Engineer: The target is a WYL domain-containing protein from Bacillaceae, possibly a single domain of it: MERAALAKFVEQQVTIIYMAKDGSLTKRQVKIERINEASVTGYCYLRKQLRTFRMDRILAIQPQRNMWRMSS

The starting binder is a nanobody: EVQLVESGGGLVQPGGSLRLSCAASGFTIIDYGMSWVRQAPGKGLEWVSYIWEGSNNTNYADSVKGRFTISRDNSKNTLYLQMNSLRAEDTASYYCARVGREGLDRSVWGQGTLVTVSS

The predicted pose of the binder on its target:
Amino acid sequence: MERAALAKFVEQQVTIIYMAKDGSLTKRQVKIERINEASVTGYCYLRKQLRTFRMDRILAIQPQRNMWRMSS
Amino acid sequence: EVQLVESGGGLVQPGGSLRLSCAASGFTIIDYGMSWVRQAPGKGLEWVSYIWEGSNNTNYADSVKGRFTISRDNSKNTLYLQMNSLRAEDTASYYCARVGREGLDRSVWGQGTLVTVSS
């Protein structure tokens, strides 16, 4: 994901879709703390610690509170 | 049993079009985030597209934007990838995946379907 697309979520709680090194795809809940050169540092709520996420492995992102809306 | 079965792959000329299907069973497709991922021969996995659960919100890799469209048909419990303006570099096995929820479940993958783009 591009830096500009991620920058607007700094200090926000978000849900990301992340592809791990082993190829697994997971939805993760993270508070974005800062944007680095090729990565994002965020607080991982599941693991209760800061984690570094590769920018090119963040596939999708949205604010956590916007996920419940469904079209009918 | 949760299963994903891809189909629709084949040989196609550059500039051509192909639609991949992914039939889902054991779960309702609209309730989960779904993704297409591809692997070119001898290469690693490359993410292609994602569709958010309960919506038509979609995301695409830059390499396929404007050419590929992810969609689903809830009445058929099926995910699609419409591929237009195909190029030789699109040659790969294409996998459908249900995105896992960290700490709750792992991603679920289909067997893949081969797309070959060659003149």

How does it sit, numbering each chain sequentially?

Analyst: All structures and binding effects here are computed, with no experimental test. In CDR3, Gly100 and Glu102 pair with a target strand, backbone to backbone, and Glu102 forms salt bridges with target Arg28 and Arg47. In CDR2, Tyr50 and Trp52 cover target Ile17 and Ala60. The framework meets target Met19, Leu25 and Leu59.

Engineer: Call the running best the template. What about methionine in place of Trp52, which covers target Ile17, Ala60, Ile61 and Gln62?

Analyst: That mutation is predicted to diminish binding. Methionine holds no lasting contact and the binder shifts, suggesting that the broad ring anchors it.

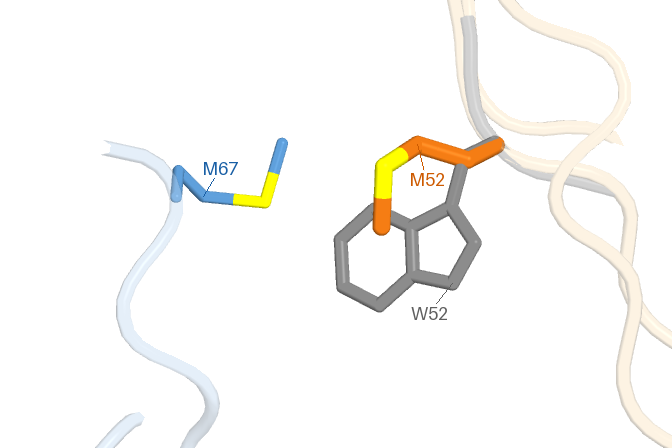
Methionine (orange) in place of Trp52 (gray) near target Met67 (blue), with the old binder overlaid on the new pose. Each close-up shows one of several predicted models, with close polar atoms joined by dashes; the text follows the consensus of the predictions, so the two can differ.

Engineer: And leucine in place of Asn59, with glutamine in place of Ser107? Asn59 touches target Ala60; Ser107 rests on target Leu25 and hydrogen-bonds to its backbone.

Analyst: Predicted binding diminishes. Leucine keeps the asparagine's contact, but glutamine only grazes the target, and binder Gly100 loses a backbone bond. Disturbed strand pairing may be responsible.

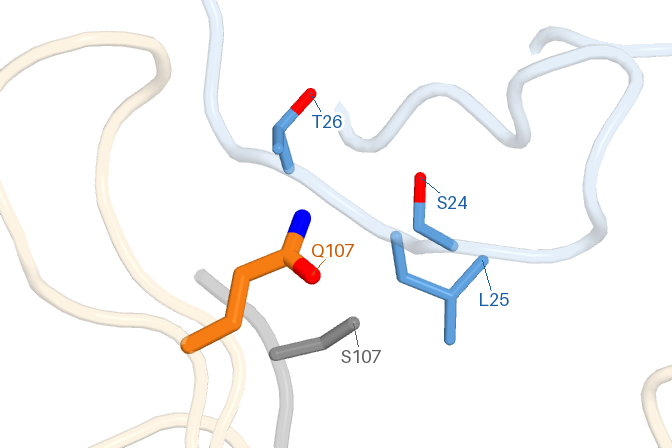
Glutamine in place of Ser107, with target Ser24, Leu25 and Thr26.

Engineer: What about isoleucine in place of Ser35, in CDR1, which grazes target Leu25?

Analyst: It is expected to diminish binding, although isoleucine now rests against that leucine. The contacts don't explain the loss.

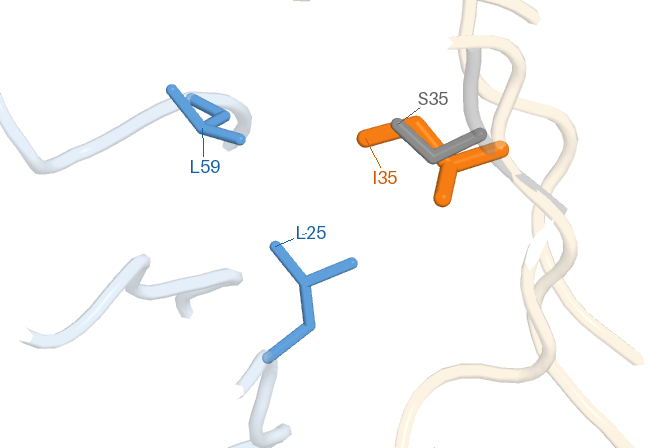
Isoleucine in place of Ser35, with target Leu25 and Leu59.

Engineer: Lysine in place of Tyr50, plus alanine in place of Gly100? The tyrosine covers target Ile17 and Ala60; the glycine pairs with target Leu25 and Lys27.

Analyst: This variant is predicted to diminish binding sharply, and no reliable pose emerges. Charge on a nonpolar patch or crowding at the strand could contribute.

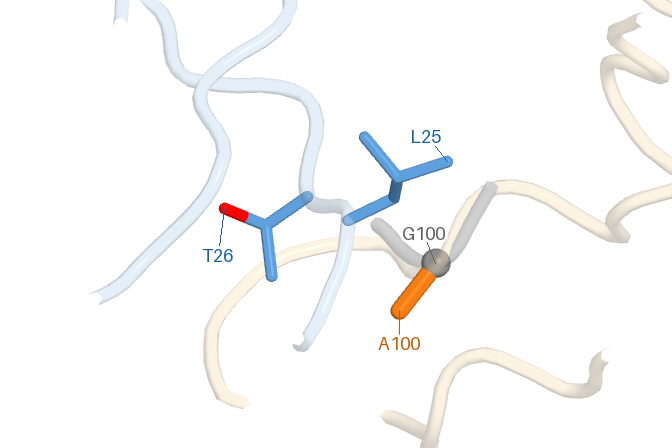
Alanine in place of Gly100, with target Leu25 and Thr26.

Engineer: How about phenylalanine in place of Tyr50, on that same patch, with isoleucine in place of Arg101, which brushes target Lys27?

Analyst: Together they boost predicted binding and enter the template. Phenylalanine keeps the ring contacts, and isoleucine reaches target Met70. Both sites may suit nonpolar groups, though neither mutation is isolated.

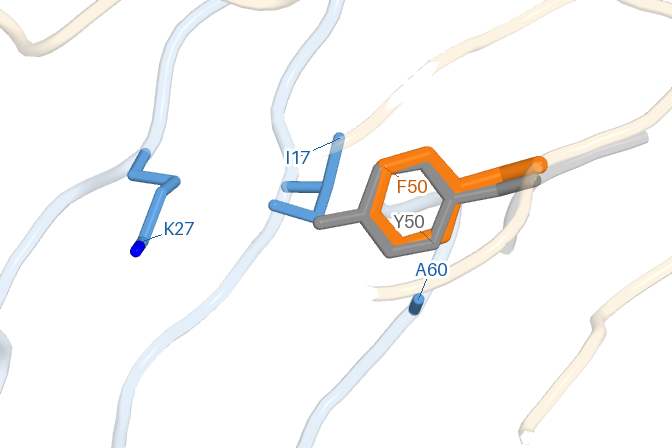
Phenylalanine in place of Tyr50, with target Ile17, Lys27 and Ala60.

Engineer: And histidine in place of Asn59, on target Ala60, with arginine in place of Ser107, bonded to target Leu25?

Analyst: Modelled binding diminishes greatly. Histidine keeps the contact, while arginine reaches target Ser24 and the Asp22 backbone instead. Binder Glu102 loses its backbone bond and Trp109 leaves target Leu25, so CDR3 probably sits less well.

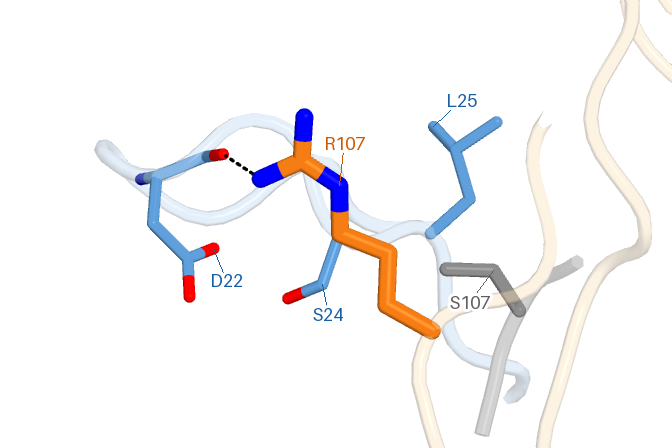
Arginine in place of Ser107, with target Asp22, Ser24 and Leu25.

Engineer: What of isoleucine in place of Val99 and leucine in place of Ile101? Val99 touches target Ile17, Leu25 and Thr26; Ile101 touches target Met70.

Analyst: The pair is predicted to diminish binding. Both new residues touch target Lys27, but the Met70 contact disappears, which may be the cost.

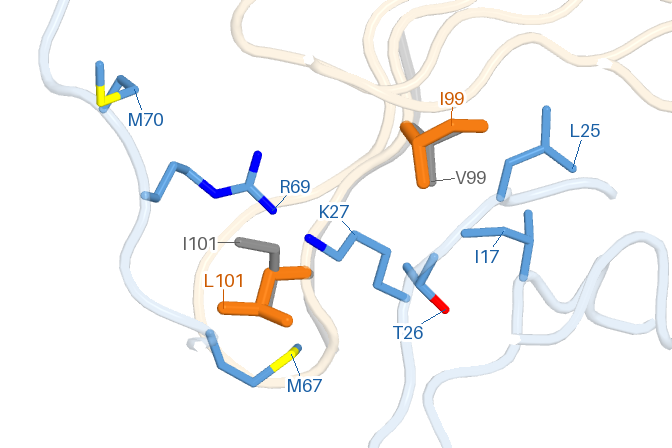
Isoleucine in place of Val99 and leucine in place of Ile101, with target Ile17, Lys27 and Met70.

Engineer: Isoleucine in place of Gly100, with glutamine in place of Glu102? Both originals pair with the strand, and Glu102 here forms salt bridges with target Arg28, Arg47 and Arg51.

Analyst: Computed binding diminishes steeply. Isoleucine keeps its backbone bonds, but glutamine loses its own and every salt bridge, though it hydrogen-bonds to target Arg28. Binder Ser107 also leaves target Leu25. Lost charge pairing plausibly contributes.

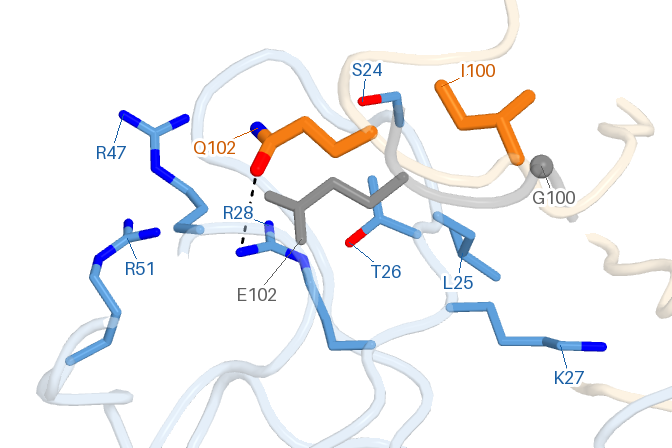
Isoleucine in place of Gly100 and glutamine in place of Glu102, with target Ser24 through Arg28, Arg47 and Arg51.

Engineer: What about leucine in place of Ser35, which skims target Leu25, and valine in place of Asn59, on target Ala60?

Analyst: They are expected to diminish binding markedly. The leucine meets target Leu25 while binder Val99 loses it, and the new valine finds no steady partner. Bulk at 35 may displace CDR3.

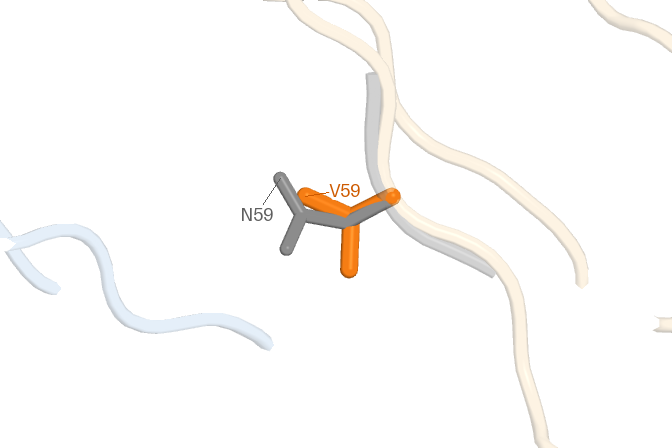
Valine in place of Asn59, with the old binder overlaid on the new pose.

Engineer: In CDR3, lysine in place of Leu104 and arginine in place of Asp105? Leu104 has no stable contact, and Asp105 grazes target Thr26.

Analyst: This variant is predicted to boost binding and becomes the template. Both new residues only brush the target's C-terminal tail, but binder Tyr32 and Ile101 gain contact with target Ser72. Better engagement of that tail may help.

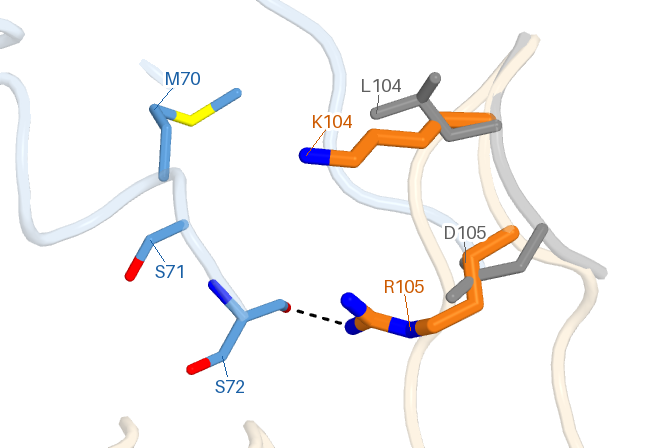
Lysine in place of Leu104 and arginine in place of Asp105, with target Met70, Ser71 and Ser72.

Engineer: And arginine in place of Ser35, near target Leu25, with tyrosine in place of Arg105, which skims target Thr26 and the tail?

Analyst: Predicted binding diminishes severely, leaving no dependable pose. Possibly a long, charged residue cannot fit at 35.

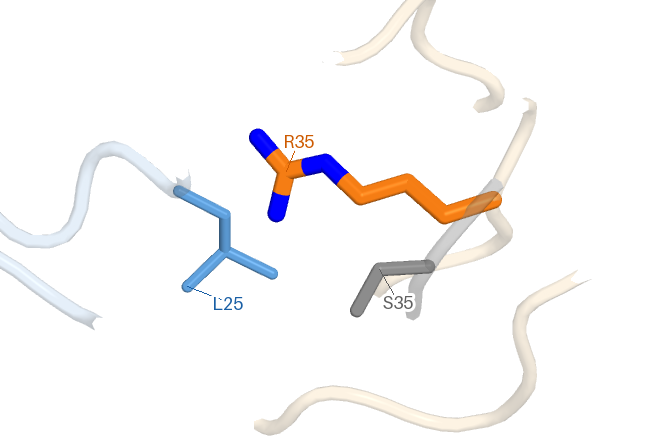
Arginine in place of Ser35, with target Leu25.

Engineer: What about restoring tyrosine in place of Phe50 and arginine in place of Ile101? Phe50 covers target Ile17 and Ala60; Ile101 now touches target Lys27, Met70 and Ser72.

Analyst: Reverting diminishes modelled binding. Tyrosine keeps the ring contacts, and arginine touches target Met70 and bonds to the Ser71 backbone. The contacts alone don't explain why the nonpolar pair is favored.

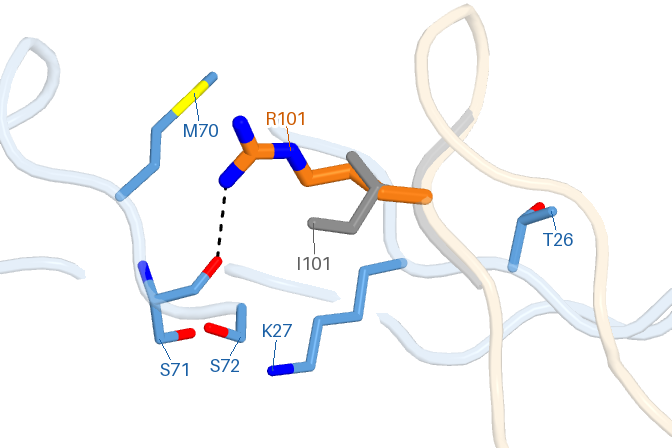
Arginine in place of Ile101, with target Lys27, Met70, Ser71 and Ser72.

Engineer: Arginine in place of Trp52, whose ring now spans target Thr15, Ile17 and Ala60 through Gln62?

Analyst: That is predicted to diminish binding greatly. A hydrogen bond to target Gln62 replaces all that packing. Like methionine, arginine apparently cannot supply the ring's broad surface.

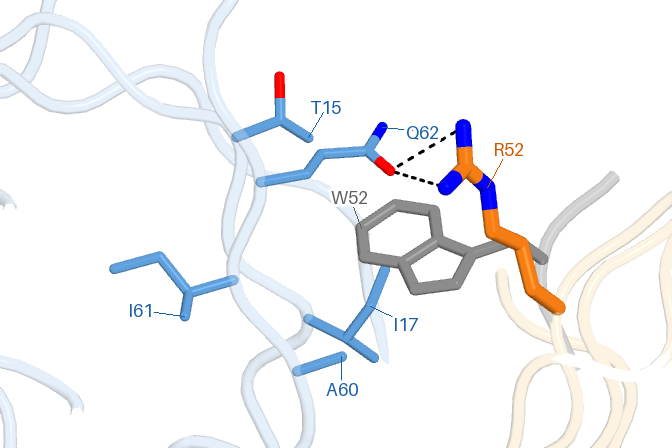
Arginine in place of Trp52, with target Thr15, Ile17 and Ala60 through Gln62.

Engineer: And valine in place of Ala97, at the base of CDR3, just reaching target Leu25?

Analyst: Expected binding is essentially unchanged, so the template stays. Valine makes no steady contact. New framework packing may offset losses, including binder Ser107's hold on target Leu25.

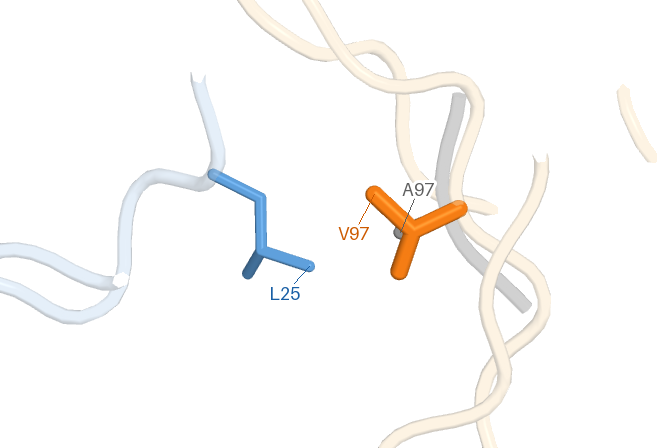
Valine in place of Ala97, with target Leu25.

Engineer: How about tryptophan in place of Phe50, on target Ile17 and Ala60, with histidine in place of Gly100, paired with target Leu25 and Lys27?

Analyst: They diminish computed binding drastically, and the binder cannot be placed reliably. Either larger side chain might crowd the interface.

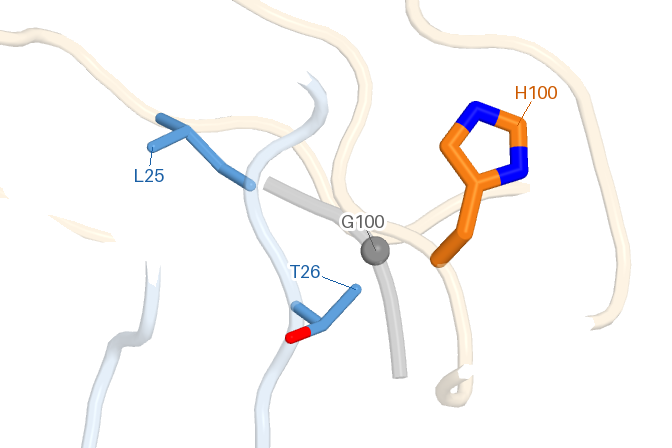
Histidine in place of Gly100, with target Leu25 and Thr26.

Engineer: What about alanine in place of Ser35, which lightly touches target Leu25?

Analyst: It is predicted to boost binding and joins the template. Alanine only grazes target Leu25 and Leu59, but binder Leu45 gains target Met19, Phe50 gains target Leu59, and Trp47 bonds to target Asp56's backbone. A small nonpolar residue may let its neighbors settle closer, where bulkier ones cannot.

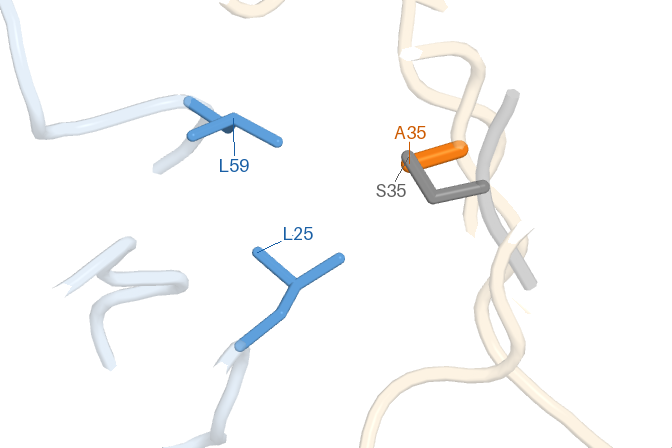
Alanine in place of Ser35, with target Leu25 and Leu59.

Engineer: And aspartate in place of Asn59, now bonded to target Leu59's backbone, with isoleucine in place of Ser107, bonded to target Leu25's?

Analyst: Predicted binding diminishes substantially. Aspartate touches target Ala60 and isoleucine touches target Ser24 and Leu25, but both hydrogen bonds vanish, as do the neighboring contacts just gained. Packing seemingly cannot replace those bonds.

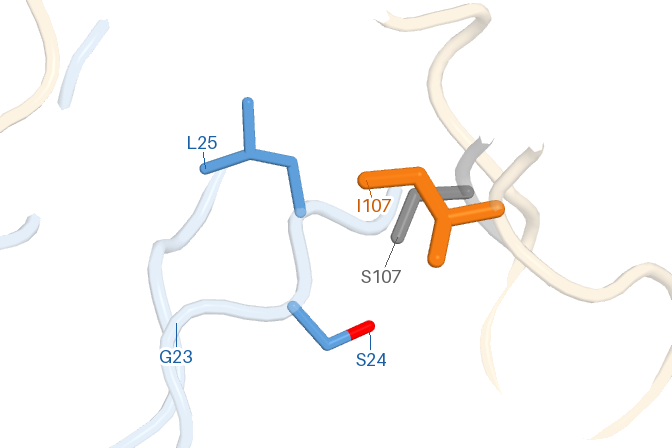
Isoleucine in place of Ser107, with target Gly23, Ser24 and Leu25.

Engineer: Which design comes out best?

Analyst: The one carrying Ala35, Phe50, Ile101, Lys104 and Arg105. Its interface is modelled confidently, and these mutations are predicted to boost binding greatly over the start: EVQLVESGGGLVQPGGSLRLSCAASGFTIIDYGMAWVRQAPGKGLEWVSFIWEGSNNTNYADSVKGRFTISRDNSKNTLYLQMNSLRAEDTASYYCARVGIEGKRRSVWGQGTLVTVSS

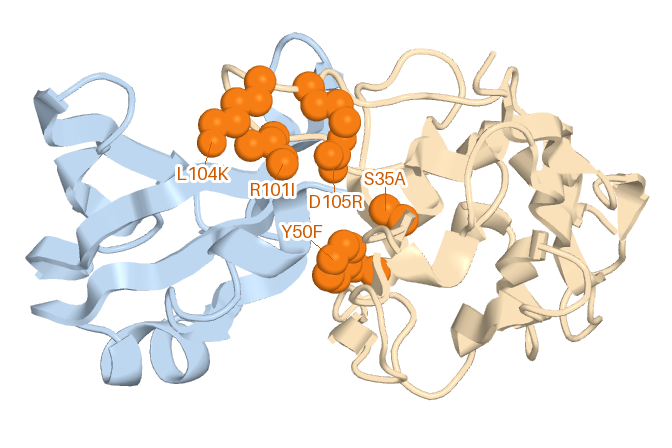
The final complex, with the target pale blue, the binder pale orange and mutated side chains as orange spheres.

Engineer: What does this target want from a binder?

Analyst: The predictions favor aromatic cover over target Ile17 and Ala60, from binder Trp52 and Phe50. They favor a CDR3 paired with the target's Leu25 to Lys27 strand, with glycine at 100, an acid at 102 facing the target's arginines, and a small hydrogen-bonding serine at 107. Binder position 35 does best small and nonpolar. Ile101, Lys104 and Arg105 appear to suit the target's tail.

They disfavor bulk at binder position 35 and losing the ring at 52. Replacing binder Asn59, Gly100, Glu102 or Ser107 also looks risky, but that evidence, like the support for positions 50, 101, 104 and 105, comes only from paired mutations.